# A nanobody against a Thiotrichaceae thioredoxin family protein

The surface covered by the binder was mostly helical, a mix of aromatic and charged side chains bordered by loop and strand residues. It belonged to a thioredoxin family protein from Thiotrichaceae, and the binder was a 116-residue nanobody.

Target sequence: MTQVTFVKKKLENGDWCAKCNDVSARLEKDGTAGFIDRTVVADLADPKSEGIQLAEQYSMDRAPFFVVKDSETNSVEVFDVYFKFKRHMERFAKTA

Starting nanobody: QVQLQESGGGLVQAGGSLRLSCVASGRDYELNYAVWFRQAPGKERKFVAAILGGRTAYAESVKGRFTISRDNAKNTVHLQMNSLKPEDTAVYYCHSMDSEKEEYYWGKGTQVTVSS

Computed backbone of the complex, before any changes:
Amino acid sequence: MTQVTFVKKKLENGDWCAKCNDVSARLEKDGTAGFIDRTVVADLADPKSEGIQLAEQYSMDRAPFFVVKDSETNSVEVFDVYFKFKRHMERFAKTA
Amino acid sequence: QVQLQESGGGLVQAGGSLRLSCVASGRDYELNYAVWFRQAPGKERKFVAAILGGRTAYAESVKGRFTISRDNAKNTVHLQMNSLKPEDTAVYYCHSMDSEKEEYYWGKGTQVTVSS
Repeated sequence: MTQVTFVKKKLENGDWCAKCNDVSARLEKDGTAGFIDRTVVADLADPKSEGIQLAEQYSMDRAPFFVVKDSETNSVEVFDVYFKFKRHMERFAKTA
Repeated sequence: QVQLQESGGGLVQAGGSLRLSCVASGRDYELNYAVWFRQAPGKERKFVAAILGGRTAYAESVKGRFTISRDNAKNTVHLQMNSLKPEDTAVYYCHSMDSEKEEYYWGKGTQVTVSS
């Protein structure tokens, strides 16, 4: 079973980063938004925000990114490119 | 090269059921990711349901009534539509993507008409 976390960056002025808006729009257009189990915020105004902690944990310097956990293998994959995330998710279809 | 073909549309009374199918033809392409969209006249194309990696997702308006599934043996994705309502009337499109080639595939659509 996989769990998908989508991490978006919130700028100090309260706006989402531009790439975050672009990828969010793409998720809706592609019909893949429903595969996001949770969305968390990397709030630049709050260094304790969960998204900042995840970015530090996985050494991600870009947003948005996807954290894909597979509970059966305890593996974690992190993607900051939407099409790589989607390609990874397509591979699970063979096992379902 | 890859073509998606929808089938199973038609005219049905409200409360009835239809089963749509989407099959990929052409090159050796496994239909592991598929999305159903629908478009009513004069409206933009809207998400209905998707299947990806054994996971399914649905638009709120169809949850509990529609079921998307994949038949691995036949490389076919189905949309079972139950408890149909007049507002479900639309052309239903099957959509897929080869993420490695970054190629998008769309079917030509199948008409679903639900009469009151």

Residues were numbered sequentially along each chain, not by an antibody scheme. All structures and binding changes here were computed, and none was measured. Each step mutated the working design, the best found up to that point, and was compared with it.

## The CDR2 loop and the flanking aromatics

Step 1 changed Gly54 to Asp in CDR2. Set against the working design, the variant had inferior predicted binding. Gly54 had only grazed the target's Ala93, and with Asp the nanobody could not be placed reliably. So faint a contact did not explain the loss, and glycine stayed.

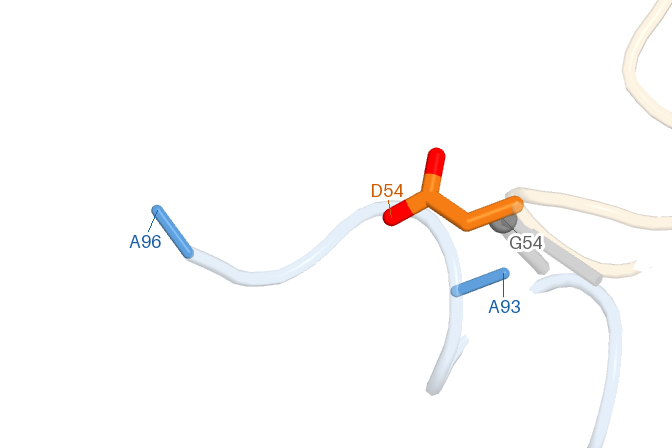
Gly54 to Asp near the target's Ala93 and Ala96, with the old residue gray, the new one orange and target residues blue. Throughout, dashed lines are the polar contacts of just the one model drawn; some don't hold up in repeat predictions, and the text doesn't count them.

Step 2 combined Ala57 to Gly in CDR2 with Tyr104 to Lys in CDR3, and modelled binding dropped sharply. Ala57 had rested against the target's Gly34 and Phe35, while Tyr104 had hydrogen-bonded to its Arg26 and lain against Phe83. The variant, which had no dependable placement, was discarded. Losing a methyl group and bringing a positive charge near arginine were both plausible costs.

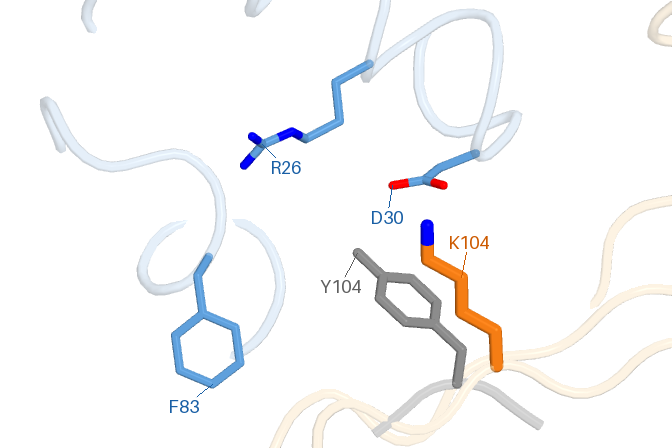
Tyr104 to Lys, with the target's Arg26, Asp30 and Phe83.

Step 3 paired Tyr33 to Phe in CDR1 with Ala57 to His. According to the prediction, this variant bound better. Phe33 gave up tyrosine's hydrogen bond to the backbone of the target's Asp30 but still lay against Thr32, Lys86 and Glu90. His57 kept alanine's partners, Gly34 and Phe35, and the binder's Ser99 gained a hydrogen bond to Lys86. The hydroxyl thus seemed dispensable, though neither mutation could be credited alone. Both were carried forward.

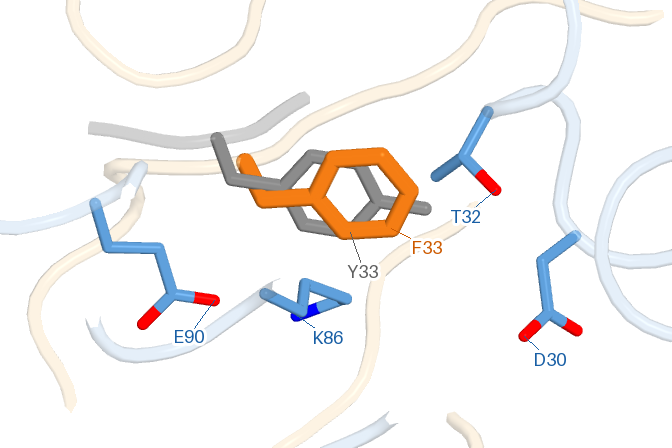
Tyr33 to Phe, with the target's Asp30, Thr32, Lys86 and Glu90.

## CDR1 and CDR2 around the target's Lys86 and Glu90

Step 4 changed Phe33 to Lys, and predicted binding deteriorated badly. The ring had sat against the target's Thr32, Lys86 and Glu90, whereas lysine left the binding mode unresolved. The site probably suited a flat, neutral group lying along the nonpolar stems of those side chains, and Glu90 was apparently not enough to favor a positive charge. Phe33 stayed.

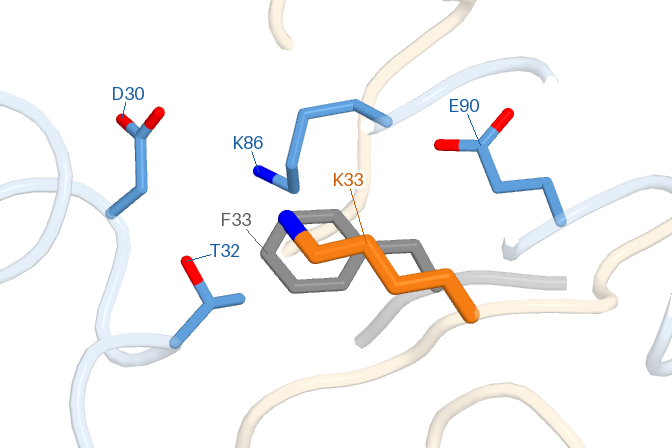
Phe33 to Lys, with the target's Asp30, Thr32, Lys86 and Glu90.

Step 5 made Asn32 to Asp and Phe33 to Arg. Beside the working design, the variant's computed binding was far inferior, and it was dropped. Both original residues had touched the target's Glu90, and no trustworthy complex emerged without them. Asp32 may have been repelled by that glutamate, while Arg33 repeated the exchange of a ring for a positive charge.

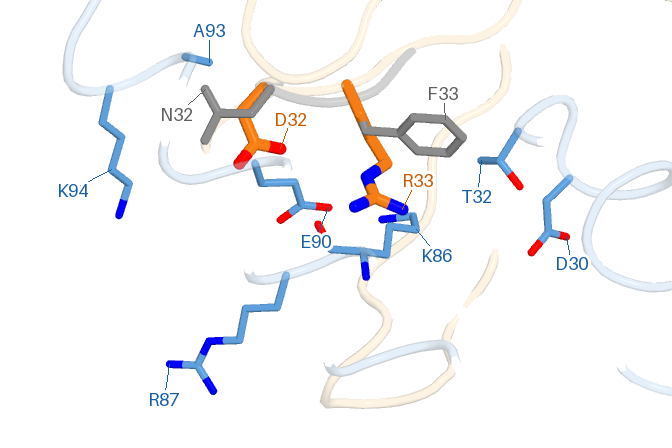
Asn32 to Asp and Phe33 to Arg, overlaid on the working design's pose near the target's Thr32, Lys86 and Glu90.

With Asn32 to Pro and Leu52 to Phe in step 6, modelled binding fell. Pro32 still met the target's Glu90. Phe52, in CDR2, kept leucine's contacts with Phe35, Lys86, Met89 and Glu90 and also reached Thr32, but the binder's Ser99 lost its hydrogen bond to Lys86. The larger ring may have crowded the site, or proline may have distorted CDR1. Neither was kept.

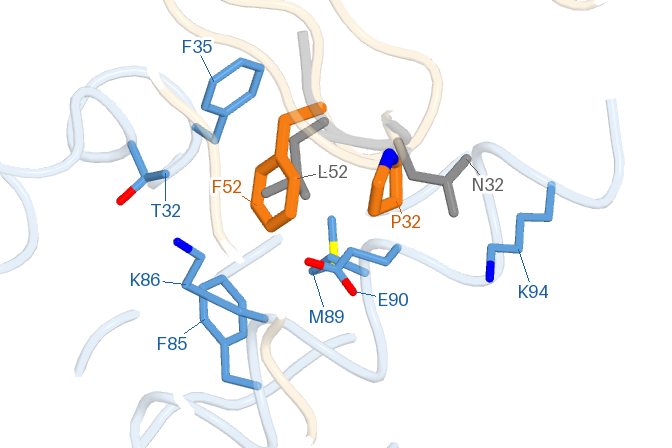
Asn32 to Pro and Leu52 to Phe, with the target's Thr32, Phe35, Lys86, Met89 and Glu90.

## CDR2 over the target's Phe35

Step 7 introduced Leu52 to Pro and Arg55 to Thr. The prediction had this variant binding far worse, and it was rejected. Both original side chains had covered the target's Phe35 and Met89, and Arg55 had formed a salt bridge with Asp37. The variant's position on the target was uncertain. Proline probably constrained the loop and offered less nonpolar surface, while threonine was too short and uncharged to replace arginine.

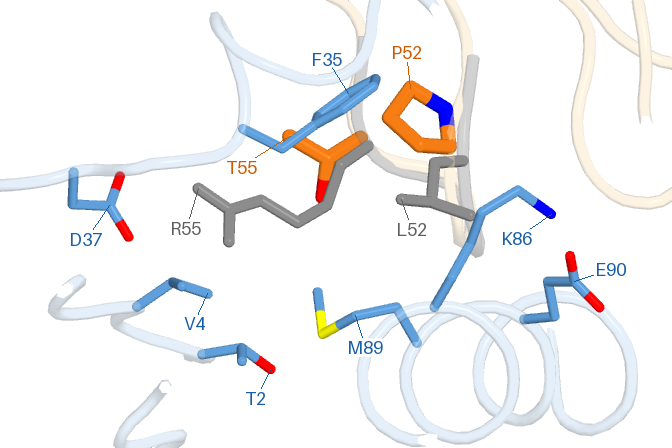
Leu52 to Pro and Arg55 to Thr, overlaid on the working design's pose near the target's Phe35, Asp37 and Met89.

Step 8 tried Gly54 to Asp again, now alongside Phe33 and His57, and predicted binding improved. Where glycine had brushed the target's Ala93, aspartate lay against Phe92, and neighboring Arg55 gained a hydrogen bond to the backbone of the target's Phe35. Asp54 may have settled the loop into a better fit, and it was kept. The contrast with step 1 suggested that its effect depended on the surrounding sequence.

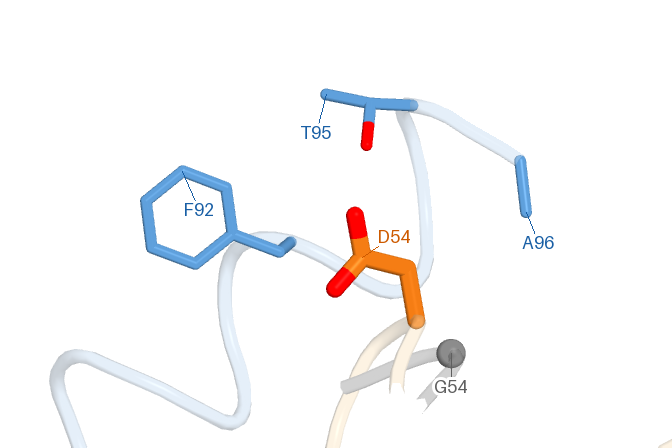
Gly54 to Asp, with the target's Phe92, Thr95 and Ala96.

Step 9 combined Thr56 to Asn in CDR2 with Glu102 to Asp in CDR3. Compared with the working design, the variant was far inferior in computed binding and was set aside. Thr56 had only skimmed the target's Phe35, while Glu102 had leaned on Phe83. No reliable arrangement was found for the variant. The shorter aspartate may have fallen short of that ring, but the mutations were not tested separately.

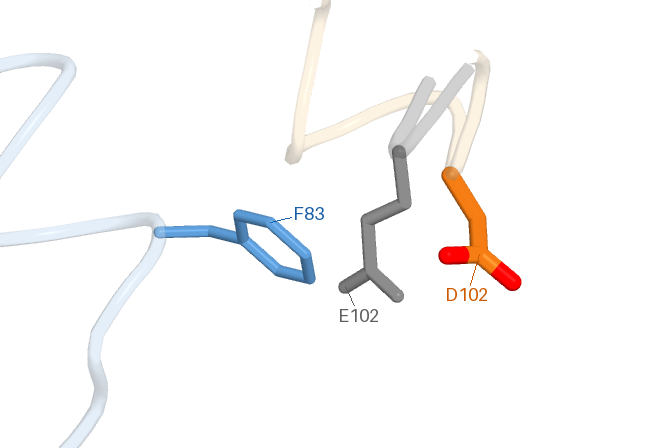
Glu102 to Asp, overlaid on the working design's pose beside the target's Phe83.

Given Arg55 to Tyr in step 10, modelled binding dropped steeply. Arginine had lain against the target's Phe35, hydrogen-bonded to its backbone and paired with Asp37. With tyrosine, the model could not settle on a complex. A ring could offer bulk but no salt bridge, which suggested that both charge and reach mattered. Arg55 stayed.

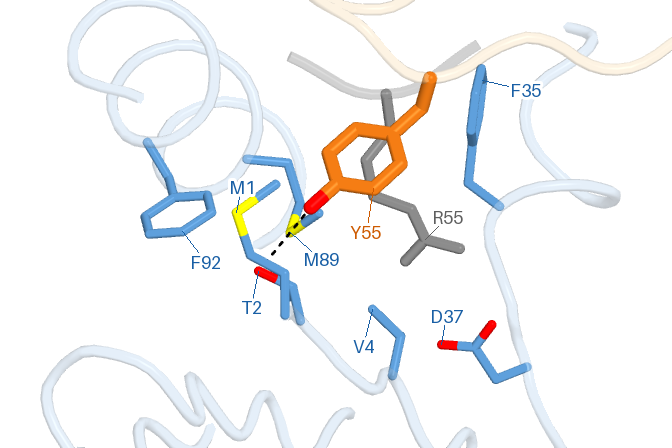
Arg55 to Tyr, with the target's Phe35, Asp37, Met89 and Phe92.

Step 11 made Gly53 to His and His57 to Asn, and the variant was predicted to bind much worse. Gly53 had made glancing contact with the target's Met89, Glu90, Phe92 and Ala93, while His57 had covered Gly34 and Phe35. The variant could not be positioned with any certainty. There was probably little room for a ring at position 53, though the change at 57 may also have contributed. Both were discarded.

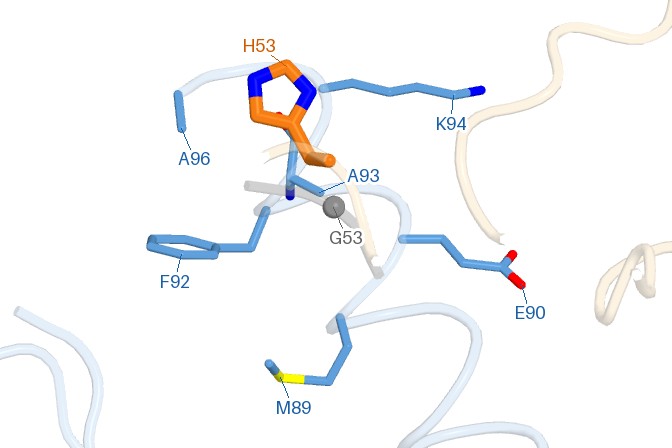
Gly53 to His, with the target's Met89, Glu90, Phe92 and Ala93.

## CDR3 and the edges of the interface

Step 12 paired Ile51 to Phe in CDR2 with Glu100 to Asp in CDR3, and computed binding improved. Position 51 remained in marginal contact with the target's Phe35. Asp100 kept the salt bridge to the target's Arg87 but lost glutamate's broader contact with it. A shorter acid may have held that pairing with less flexibility, though the contacts did not clearly explain the gain. Both mutations entered the working design.

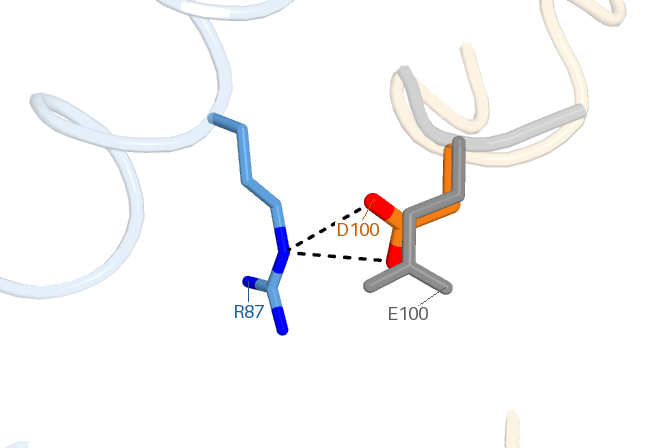
Glu100 to Asp, with the target's Arg87.

Step 13 combined Arg55 to Thr with His95 to Arg in CDR3. Against the working design, predicted binding was far inferior, and the pair was dropped. Arg55 had engaged the target's Phe35 and Asp37, whereas His95 had only approached Asp30. The variant had no credible placement. Any attraction between the new arginine and Asp30 apparently failed to offset the changes, which again removed the salt bridge to Asp37.

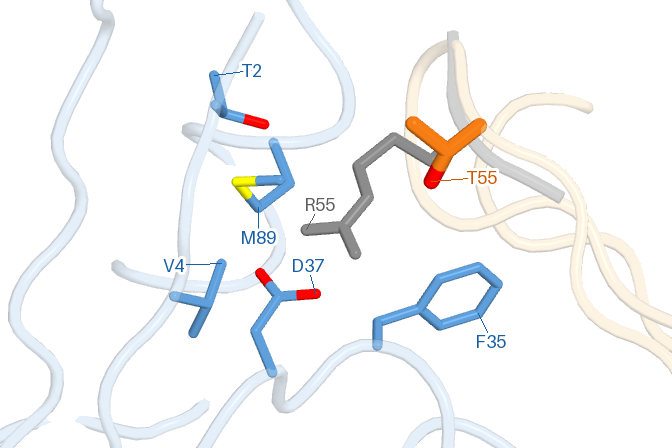
Arg55 to Thr, overlaid on the working design's pose near the target's Phe35, Asp37 and Met89.

With Val35 to Gln in CDR1 and Thr56 to Phe in step 14, modelled binding fell sharply. Val35 had rested on the target's Gly31. Gln35 instead hydrogen-bonded to the backbone of Asp30, and position 56 still hardly met the target's Phe35. The binder's Tyr104 gained a hydrogen bond to Asp30 but left Phe83, and its framework Phe47 lost Gly31. The new polar bonds seemed a poor trade for close nonpolar contact, and neither mutation was kept.

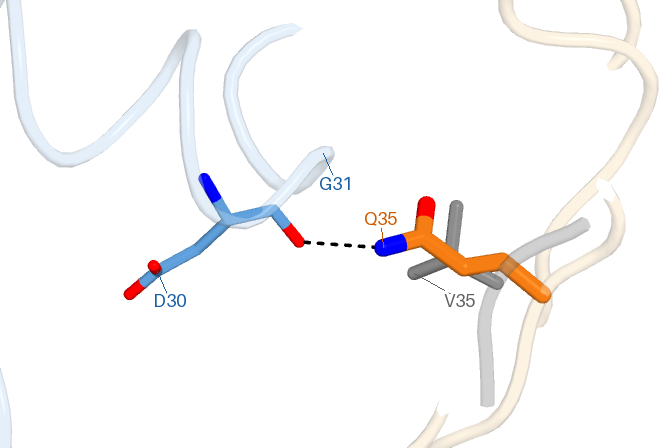
Val35 to Gln, with the target's Asp30 and Gly31.

## The CDR2 tip and the outer part of CDR1

Step 15 changed Gly53 to Asn, and the prediction had the variant binding far worse. In place of glycine's light touch, asparagine hydrogen-bonded to the backbone of the target's Met89, Glu90 and Ala93 and pressed against Phe92. The binder's Ser99 gained contact with Lys86, but its Asn32 and Phe33 both lost Glu90, and Phe33 also lost the target's Thr32. The added side chain probably levered CDR1 away, so glycine stayed.

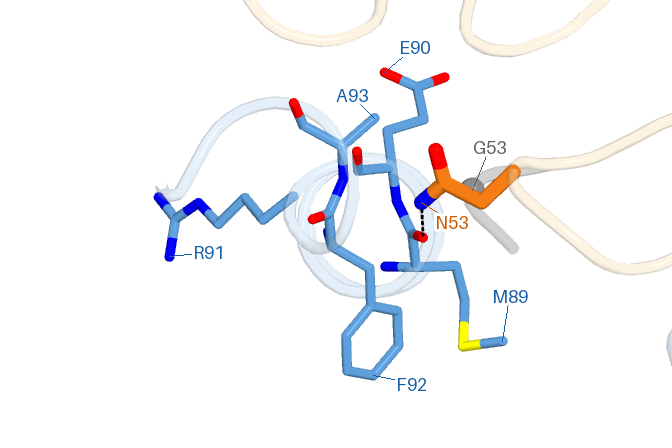
Gly53 to Asn, with the target's Met89, Glu90, Phe92 and Ala93.

Step 16 changed Asp28 to Ser in CDR1, and predicted binding held about steady. Neither residue made lasting contact with the target, which likely explained the indifference. Asp28 was retained.

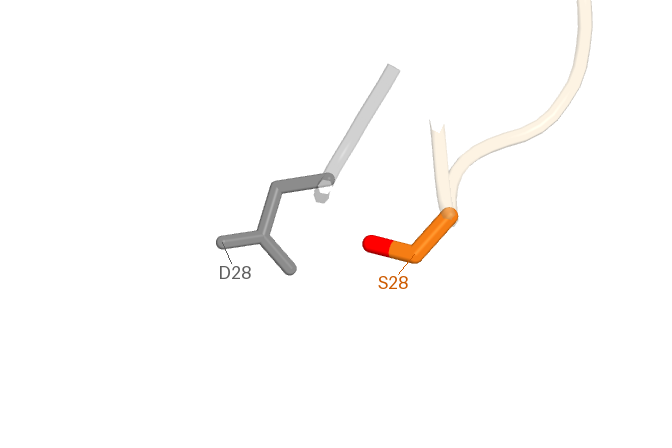
Asp28 to Ser, with no target residue near enough to be drawn.

## What this surface favored

The best design came from step 12 and carried Phe33, Phe51, Asp54, His57 and Asp100. It was predicted to bind far better than the starting nanobody, with a confidently modelled interface.

Final nanobody: QVQLQESGGGLVQAGGSLRLSCVASGRDYELNFAVWFRQAPGKERKFVAAFLGDRTHYAESVKGRFTISRDNAKNTVHLQMNSLKPEDTAVYYCHSMDSDKEEYYWGKGTQVTVSS

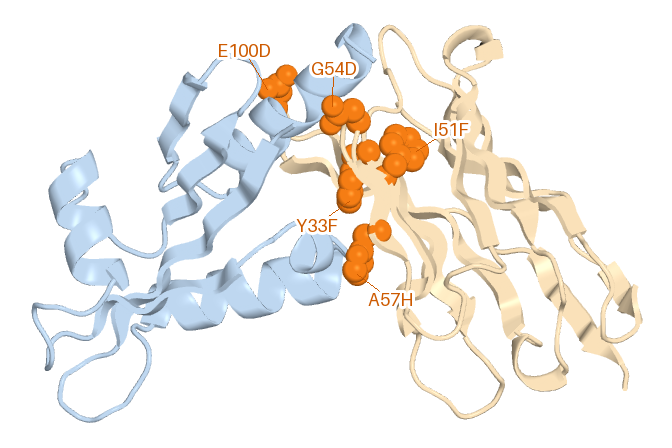
The final complex, with the target pale blue, the nanobody pale orange and side chains that differ from the start as orange spheres.

The predictions favored close cover of the target's Phe35 by the binder's Ala50, Leu52, Arg55 and His57, with a long, positive side chain at 55 to reach Asp37. They favored a neutral aromatic ring at 33 against the target's Thr32, Lys86 and Glu90, and glycine at 53, where the helix seemed to leave little room. Asp54 helped beside the target's Phe92, but only once Phe33 and His57 were present.

Elsewhere, the favored design covered the target's Gly31 with nonpolar Val35 and Phe47, and its Phe83 with Met97, Glu102 and Tyr104. An acid at binder position 100 paired with Arg87, Ser99 hydrogen-bonded to Lys86 and Glu90, and Tyr104 to Arg26. The binder's Glu30 and Arg70, never varied, met the target's Lys94 and the backbone of Ala93.

The predictions argued against a positive charge at 33, a bulky or polar side chain at 53, and the loss of Arg55. They also disfavored new hydrogen bonds that came at the cost of established packing around the target's Gly31, Phe83 or Glu90.